Scientist: A tryptophan sits on a loop of our target, right beside a glutamate. The target is an ABM domain-containing protein from Nostoc sp., and the binder is a nanobody, numbered sequentially along its chain.

Target: MAVTLIAVFEVPWEVVDRFLAEWNEDKDFMIRQPGFIDGTLYRSAQTDAHFRFVNVARWEREDDWRDALRAGYEERRERGIDRMADWQARGITVTATVYDPALQY

Starting binder: QVQLQESGGGLVQAGGSLRLSCAKSGRGYNVRAFGWFRQAPGKEREFVAAIIWSDGSTNYADSVKGRFTILRDKGMNTAYLQMNSLEPEDTAVYYCAARAKRRGGSRYTEFWGQGTQVTVSS

The predicted pose of the binder on its target:
Amino acid sequence: MAVTLIAVFEVPWEVVDRFLAEWNEDKDFMIRQPGFIDGTLYRSAQTDAHFRFVNVARWEREDDWRDALRAGYEERRERGIDRMADWQARGITVTATVYDPALQY
Amino acid sequence: QVQLQESGGGLVQAGGSLRLSCAKSGRGYNVRAFGWFRQAPGKEREFVAAIIWSDGSTNYADSVKGRFTILRDKGMNTAYLQMNSLEPEDTAVYYCAARAKRRGGSRYTEFWGQGTQVTVSS
Repeated sequence: MAVTLIAVFEVPWEVVDRFLAEWNEDKDFMIRQPGFIDGTLYRSAQTDAHFRFVNVARWEREDDWRDALRAGYEERRERGIDRMADWQARGITVTATVYDPALQY
Repeated sequence: QVQLQESGGGLVQAGGSLRLSCAKSGRGYNVRAFGWFRQAPGKEREFVAAIIWSDGSTNYADSVKGRFTILRDKGMNTAYLQMNSLEPEDTAVYYCAARAKRRGGSRYTEFWGQGTQVTVSS
């Protein structure tokens, strides 16, 4: 059964363009990984929303997502990039959790 | 206490230019960034431009790229918005914002100005 990944991002308004460019680069790696189905990054319609961006993506299995995430961290590390540290220094936070549907309507 | 004072708004013809200023007063805070936002009647406030105080890097809303430039003068604690090639849809109240942290503190606070009206006539 496919799983839904939801990631919520706090992104200060002064670093939005940089965040989007970096996120888009990292997304290009992730969509090539085994088990990726589809996804959308949503931007808040409200300028003062706590979570400025939300990513909703589907994966065939949770382990496929975890393996892809690990591979992405290793690929960036080989290029001398520590995305999480860079984002944390800019005030960007991310929380990602895998979900199953509880109710459909 | 930090206060932000906008100035430079007014009425301008389409195709014209205007320069807004935002002066910060008050001590005890380290500024991370200044930004400009705008709100037209009946619309949500929208981001226009931002500048990171330490290194001068900028970002812009797509609707103003190539026409607007945010600038800083660290010595005057002032940010500017140079607005060129103005269009009637740029008509809005423009707000200055700053993200700043109290010296010795760990949390950023947002400060906002009162706004200055920009009206672009055709």

Colleague: That tryptophan is the target's W13, and the glutamate is E14. Every structure and outcome here is computed rather than measured.

Scientist: Take N30T+W53V+E110V. The binder's E110, in CDR3, hydrogen-bonds to the target's W13, while N30 in CDR1 and W53 in CDR2 make no lasting contact. Is the target predicted to be held more firmly?

Colleague: No, less firmly, by prediction, and no reliable pose emerges. Valine cannot accept a hydrogen bond from the indole, which may matter, though the swaps aren't tested separately.

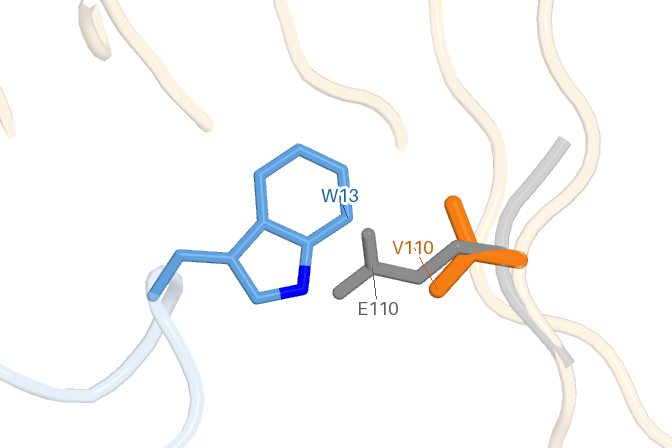
E110V beside the target's W13, with the old side chain gray, the new one orange and target residues blue. Dashes in these pictures mark polar contacts in a single prediction; some don't hold up in repeat predictions, and the text doesn't count them.

Scientist: In CDR1, R32 forms a salt bridge with the target's E14 and bonds to its R90 backbone, and A33 rests against E14. N59 in CDR2 leans on the target's D17. What is the impact of R32W+A33N+N59R+E110N?

Colleague: Strongly negative, most likely, with no dependable placement. Losing a charge pair while enlarging side chains at close contacts could explain it.

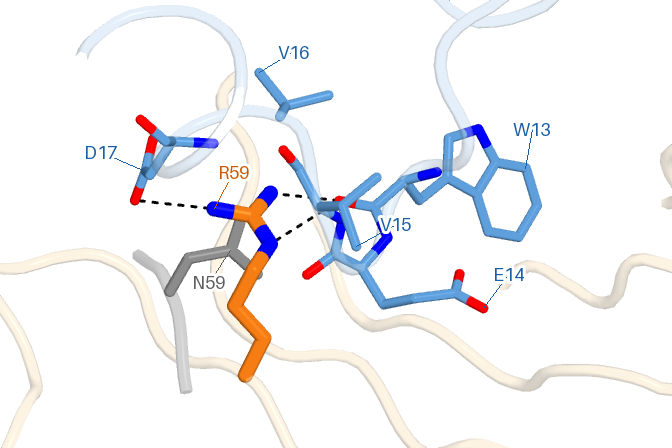
N59R with target residues W13 through D17.

Scientist: Neither T58 in CDR2 nor T109 in CDR3 touches the target consistently. Is T58I+T109Y expected to bind less well?

Colleague: Yes, it is predicted to bind much less well. The pose is uncertain, and the contacts don't explain the drop.

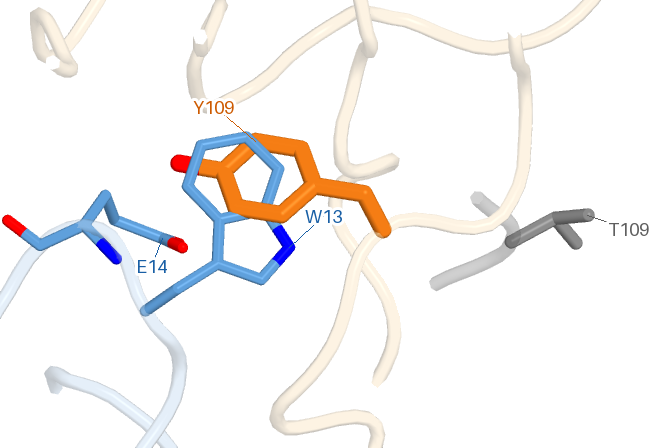
T109Y near the target's W13 and E14, with the variant laid onto the earlier pose.

Scientist: F34 in CDR1 grazes the target's W13. R99 in CDR3 lies against W13 and pairs with E14. Is F34I+R99A an improvement?

Colleague: No, it's a large predicted step backward, without a credible pose. Alanine offers neither arginine's charge nor its long flank, although F34I may contribute too.

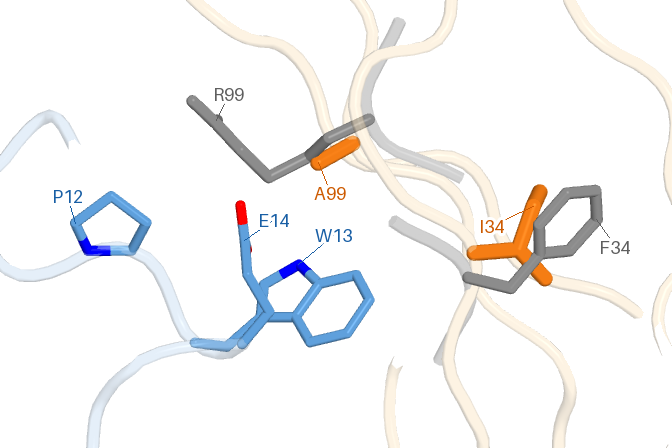
R99A and F34I with the target's P12, W13 and E14.

Scientist: I52 in CDR2 presses on the target's E14 and N59 on D17, while N30 and T58 stay clear. Is N30D+I52A+T58I+N59S predicted to bind more tightly or more loosely?

Colleague: More tightly, as modelled, so it becomes the running best. A52 still meets E14, I58 brushes D17, and D30 stays clear. S59 keeps the D17 contact and hydrogen-bonds to the backbone of E14, V16 and D17. The binder's D55 gains salt bridges to the target's R18 and R90, and its K65 gains one to D17. Smaller side chains may let CDR2 settle closer.

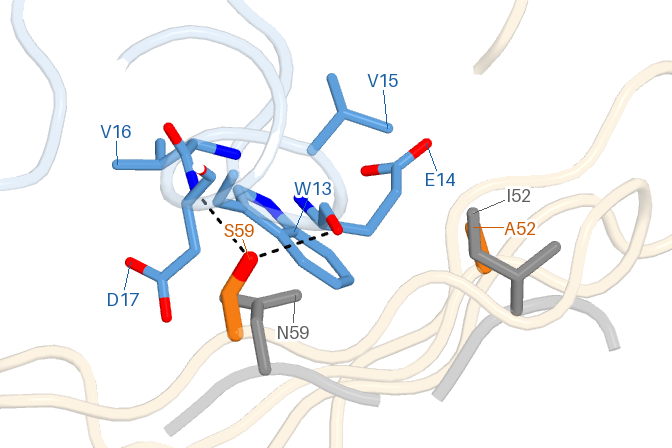
N59S and I52A with target residues W13 through D17.

Scientist: F34Y+I58L+S59R replaces that backbone-binding serine, plus light contacts with the target's W13 and D17. Does it retain, exceed or fall short of the running best's predicted binding?

Colleague: It falls short in the prediction, and no trustworthy pose appears. Arginine could in principle pair with D17, but is probably too long for the serine's niche.

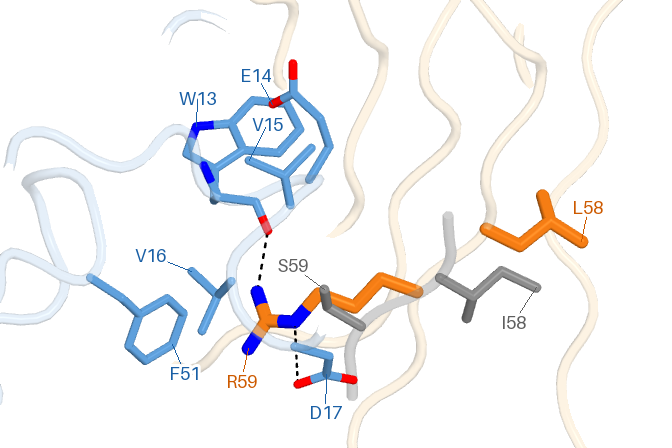
S59R and I58L with target residues W13 through D17 and F51.

Scientist: A52I+S59N restores the original residues where alanine meets the target's E14 and serine bonds to its backbone. Is the modelled grip firmer?

Colleague: No, it's predicted to loosen. I52 still touches E14 and N59 touches D17, but N59's backbone bonding is to W13 alone. The binder's R32 now rests on the target's R90, while the D55–R90 and K65–D17 bridges vanish. So the small pair seems to matter, though this doesn't separate its members.

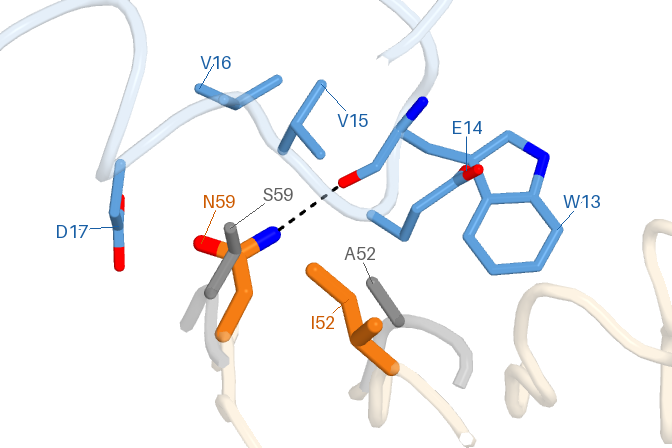
S59N and A52I with target residues W13 through D17.

Scientist: How would you describe the impact of S59H+A98Y? S59 holds the target's backbone, and A98 in CDR3 has no regular partner.

Colleague: Very negative, most likely, and the binder finds no convincing position. Histidine can hydrogen-bond, but its ring may not fit, and the tyrosine adds bulk too.

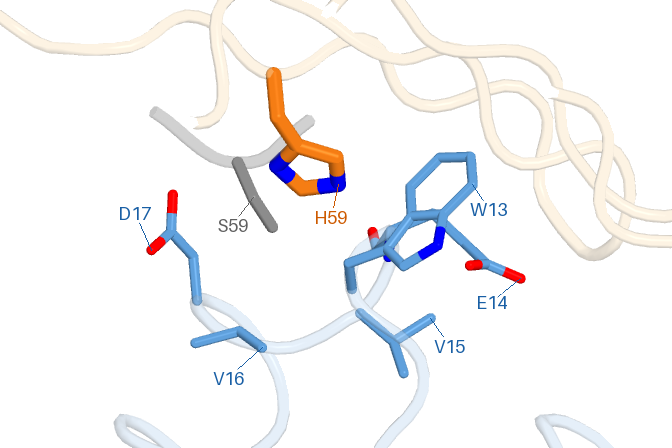
S59H with target residues W13 through D17.

Scientist: I51A+S59R changes that serine along with I51, a CDR2 residue that skims the target's E14. Is it expected to bind less well than the running best?

Colleague: Yes, the predicted binding is far weaker, with the pose unresolved. Crowding at 59 is again plausible, and trimming I51 may disturb the nanobody's own core.

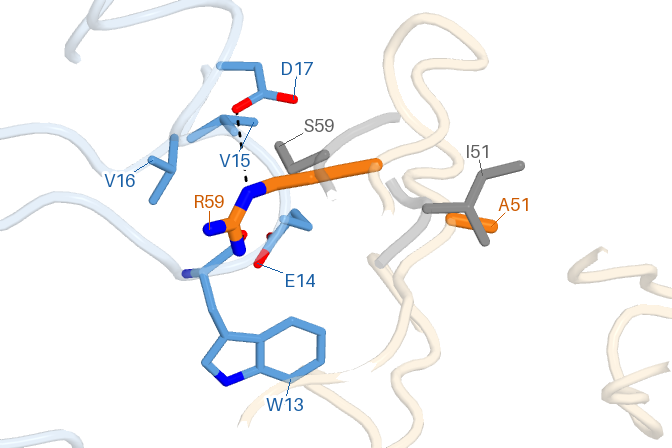
S59R and I51A with target residues W13 through D17.

Scientist: D55 in CDR2 bridges the target's R18 and R90, E110 bonds to W13, and A98 has no partner. Does D55G+A98S+E110Y improve on the running best?

Colleague: No, the prediction is a big step backward, with no secure pose. Glycine leaves those arginines without their countercharge, and the carboxylate beside W13 goes too. Either could be costly.

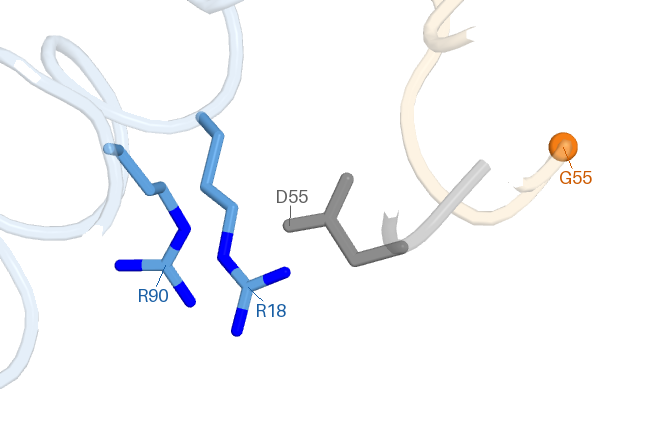
D55G near the target's R18 and R90, with the variant laid onto the earlier pose.

Scientist: A52 touches the target's E14, S59 its backbone, R99 both W13 and E14, and E110 touches W13. Is the predicted binding of A52R+S59H+R99Y+E110Y tighter or looser?

Colleague: Much looser, as computed, and its placement is unclear. It probably crowds the CDR2 contact, and it removes R99's charge.

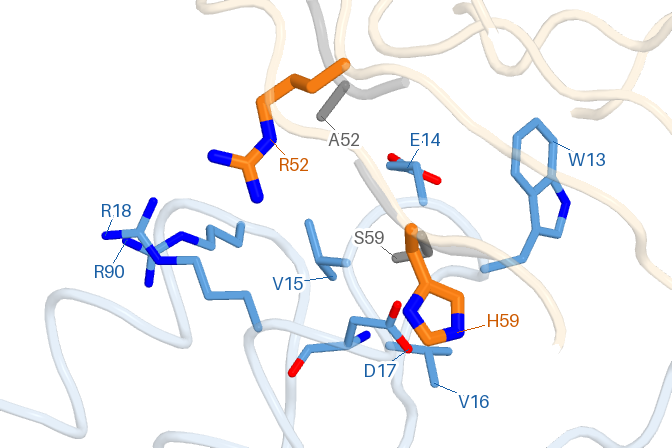
S59H and A52R near target residues W13 through R18 and R90, with the variant laid onto the earlier pose.

Scientist: F34 only just reaches the target's W13, and T109 has no stable contact. Does F34Y+T109Y retain, exceed or fall short of the running best's computed binding?

Colleague: It's predicted to exceed it, and both swaps carry forward. Y34 sits clear, while Y109 lies against W13 and hydrogen-bonds to E14. The binder's A33, A97 and R99 come away from W13, but S59 adds a bond to the W13 backbone and contact with E14, and D62 pairs with the target's R43. Tyrosine's ring and hydroxyl seem well suited to a neighbouring tryptophan and glutamate. Yet each swap also appears in an earlier, poorer variant, so context evidently matters.

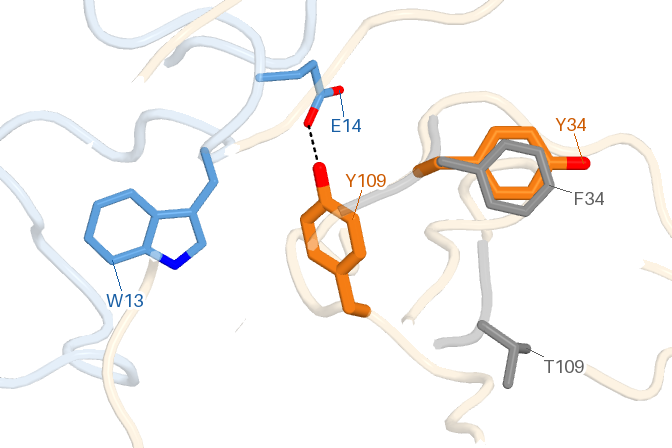
T109Y and F34Y with the target's W13 and E14, the old binder laid onto the new pose.

Scientist: In CDR3, R107 lies along the target's E10, forms a salt bridge with it and bonds to the G91 backbone. Y108 grazes the target's H50. Is D55E+R107P+Y108I+Y109F, which also alters the partners of R18, R90, W13 and E14, expected to hold more firmly?

Colleague: No, far less firmly, by prediction, and no pose is reliable. Proline lacks arginine's charge, phenylalanine lacks the hydroxyl, and glutamate lengthens the acid's reach. The blame can't be apportioned.

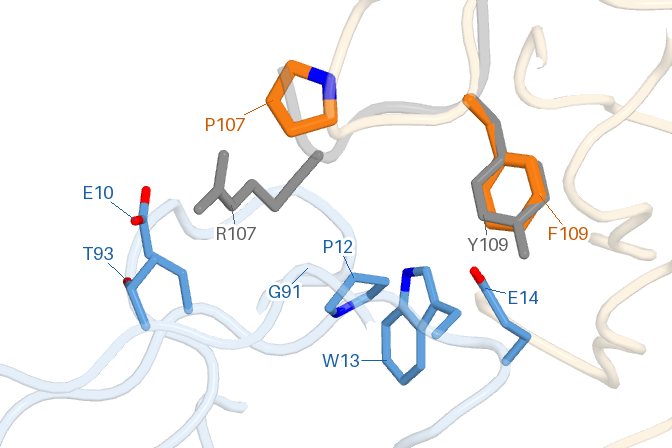
R107P and Y109F near the target's E10, P12, W13, E14, G91 and T93, with the variant laid onto the earlier pose.

Scientist: What about the impact of I51F+S57N+R107S+Y108F? S57 in CDR2 hydrogen-bonds to the target's R18, R107 holds E10 and G91, and I51 and Y108 touch only lightly.

Colleague: Negative, most likely. F51 still skims E14, and N57 rests on the target's V15 instead. S107 merely brushes the target's V11 and R52, and F108 its D48 and A49. Trading specific polar bonds for glancing contacts is the probable cost.

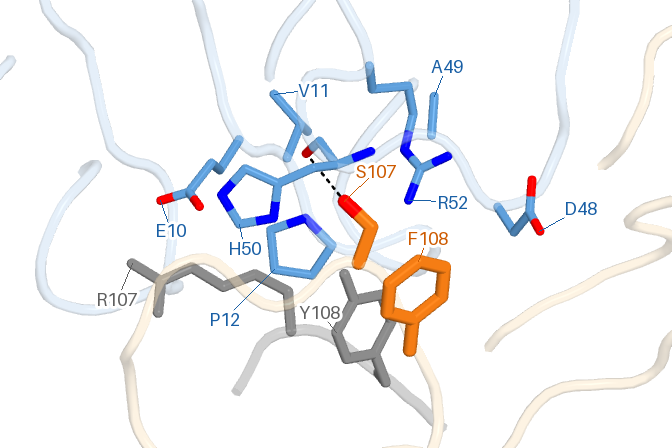
R107S and Y108F with the target's E10, V11, P12, D48, A49, H50 and R52.

Scientist: The binder's A50, in CDR2, nestles against the target's W13 and E14. I51 skims E14, D55 holds the arginines and S59 the backbone. Is A50F+I51E+D55N+S59P predicted to bind less well?

Colleague: Yes, the expected binding is much weaker, with no settled pose. Phenylalanine may take up the space W13 needs, while D55's charge and S59's hydroxyl both disappear.

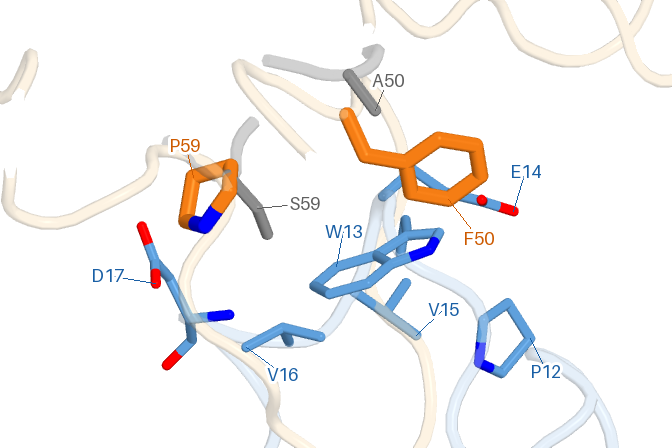
S59P and A50F near target residues P12 through D17, with the variant laid onto the earlier pose.

Scientist: By now R32, like W53, has no lasting contact, and Y108 only grazes the target's H50. Is R32Y+W53V+Y108K an improvement?

Colleague: Yes, a predicted improvement, and it becomes the running best. Y32 and V53 stay clear, K108 still grazes H50, and the binder's R107 gains contact with the target's T93. Lysine might suit the nearby acidic D48, but no salt bridge appears, so the contacts explain little.

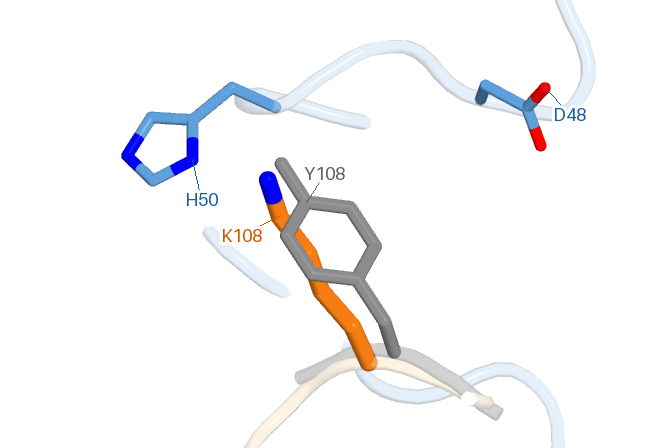
Y108K with the target's D48 and H50.

Scientist: Which design is best overall?

Colleague: That one. It is predicted to bind far better than the start, with moderate confidence in the interface.

Final binder: QVQLQESGGGLVQAGGSLRLSCAKSGRGYDVYAYGWFRQAPGKEREFVAAIAVSDGSISYADSVKGRFTILRDKGMNTAYLQMNSLEPEDTAVYYCAARAKRRGGSRKYEFWGQGTQVTVSS

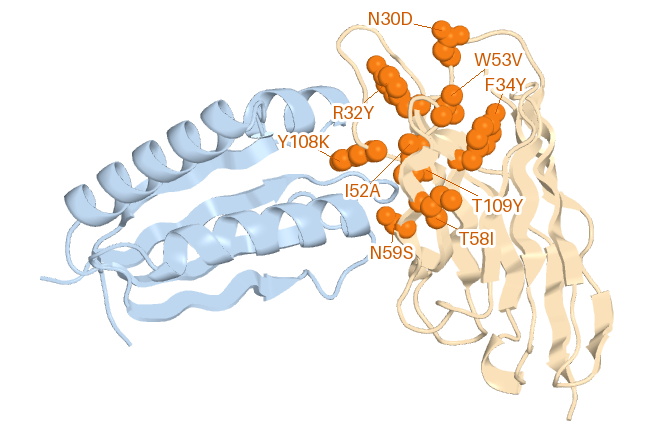
The final complex, with the target pale blue, the binder pale orange and side chains that differ from the start as orange spheres.

Scientist: So what does this target want from a binder?

Colleague: The predictions favor enclosing the target's W13 with the framework's F37 and F47, a small A50, and Y109, which also bonds to E14. They favor alanine at 52 together with serine at 59, close against E14 and the backbone running to D17.

Around that centre, they favor complementary charges: the binder's R99 for the target's E14, R107 for E10, K65 for D17, D62 for R43, and D55 for R18 and R90, with S57 also bonding to R18. They disfavor variants that put bulk at 50, 52 or 59, or strip the charge from 55, 99, 107 or 110, though those swaps always come with others.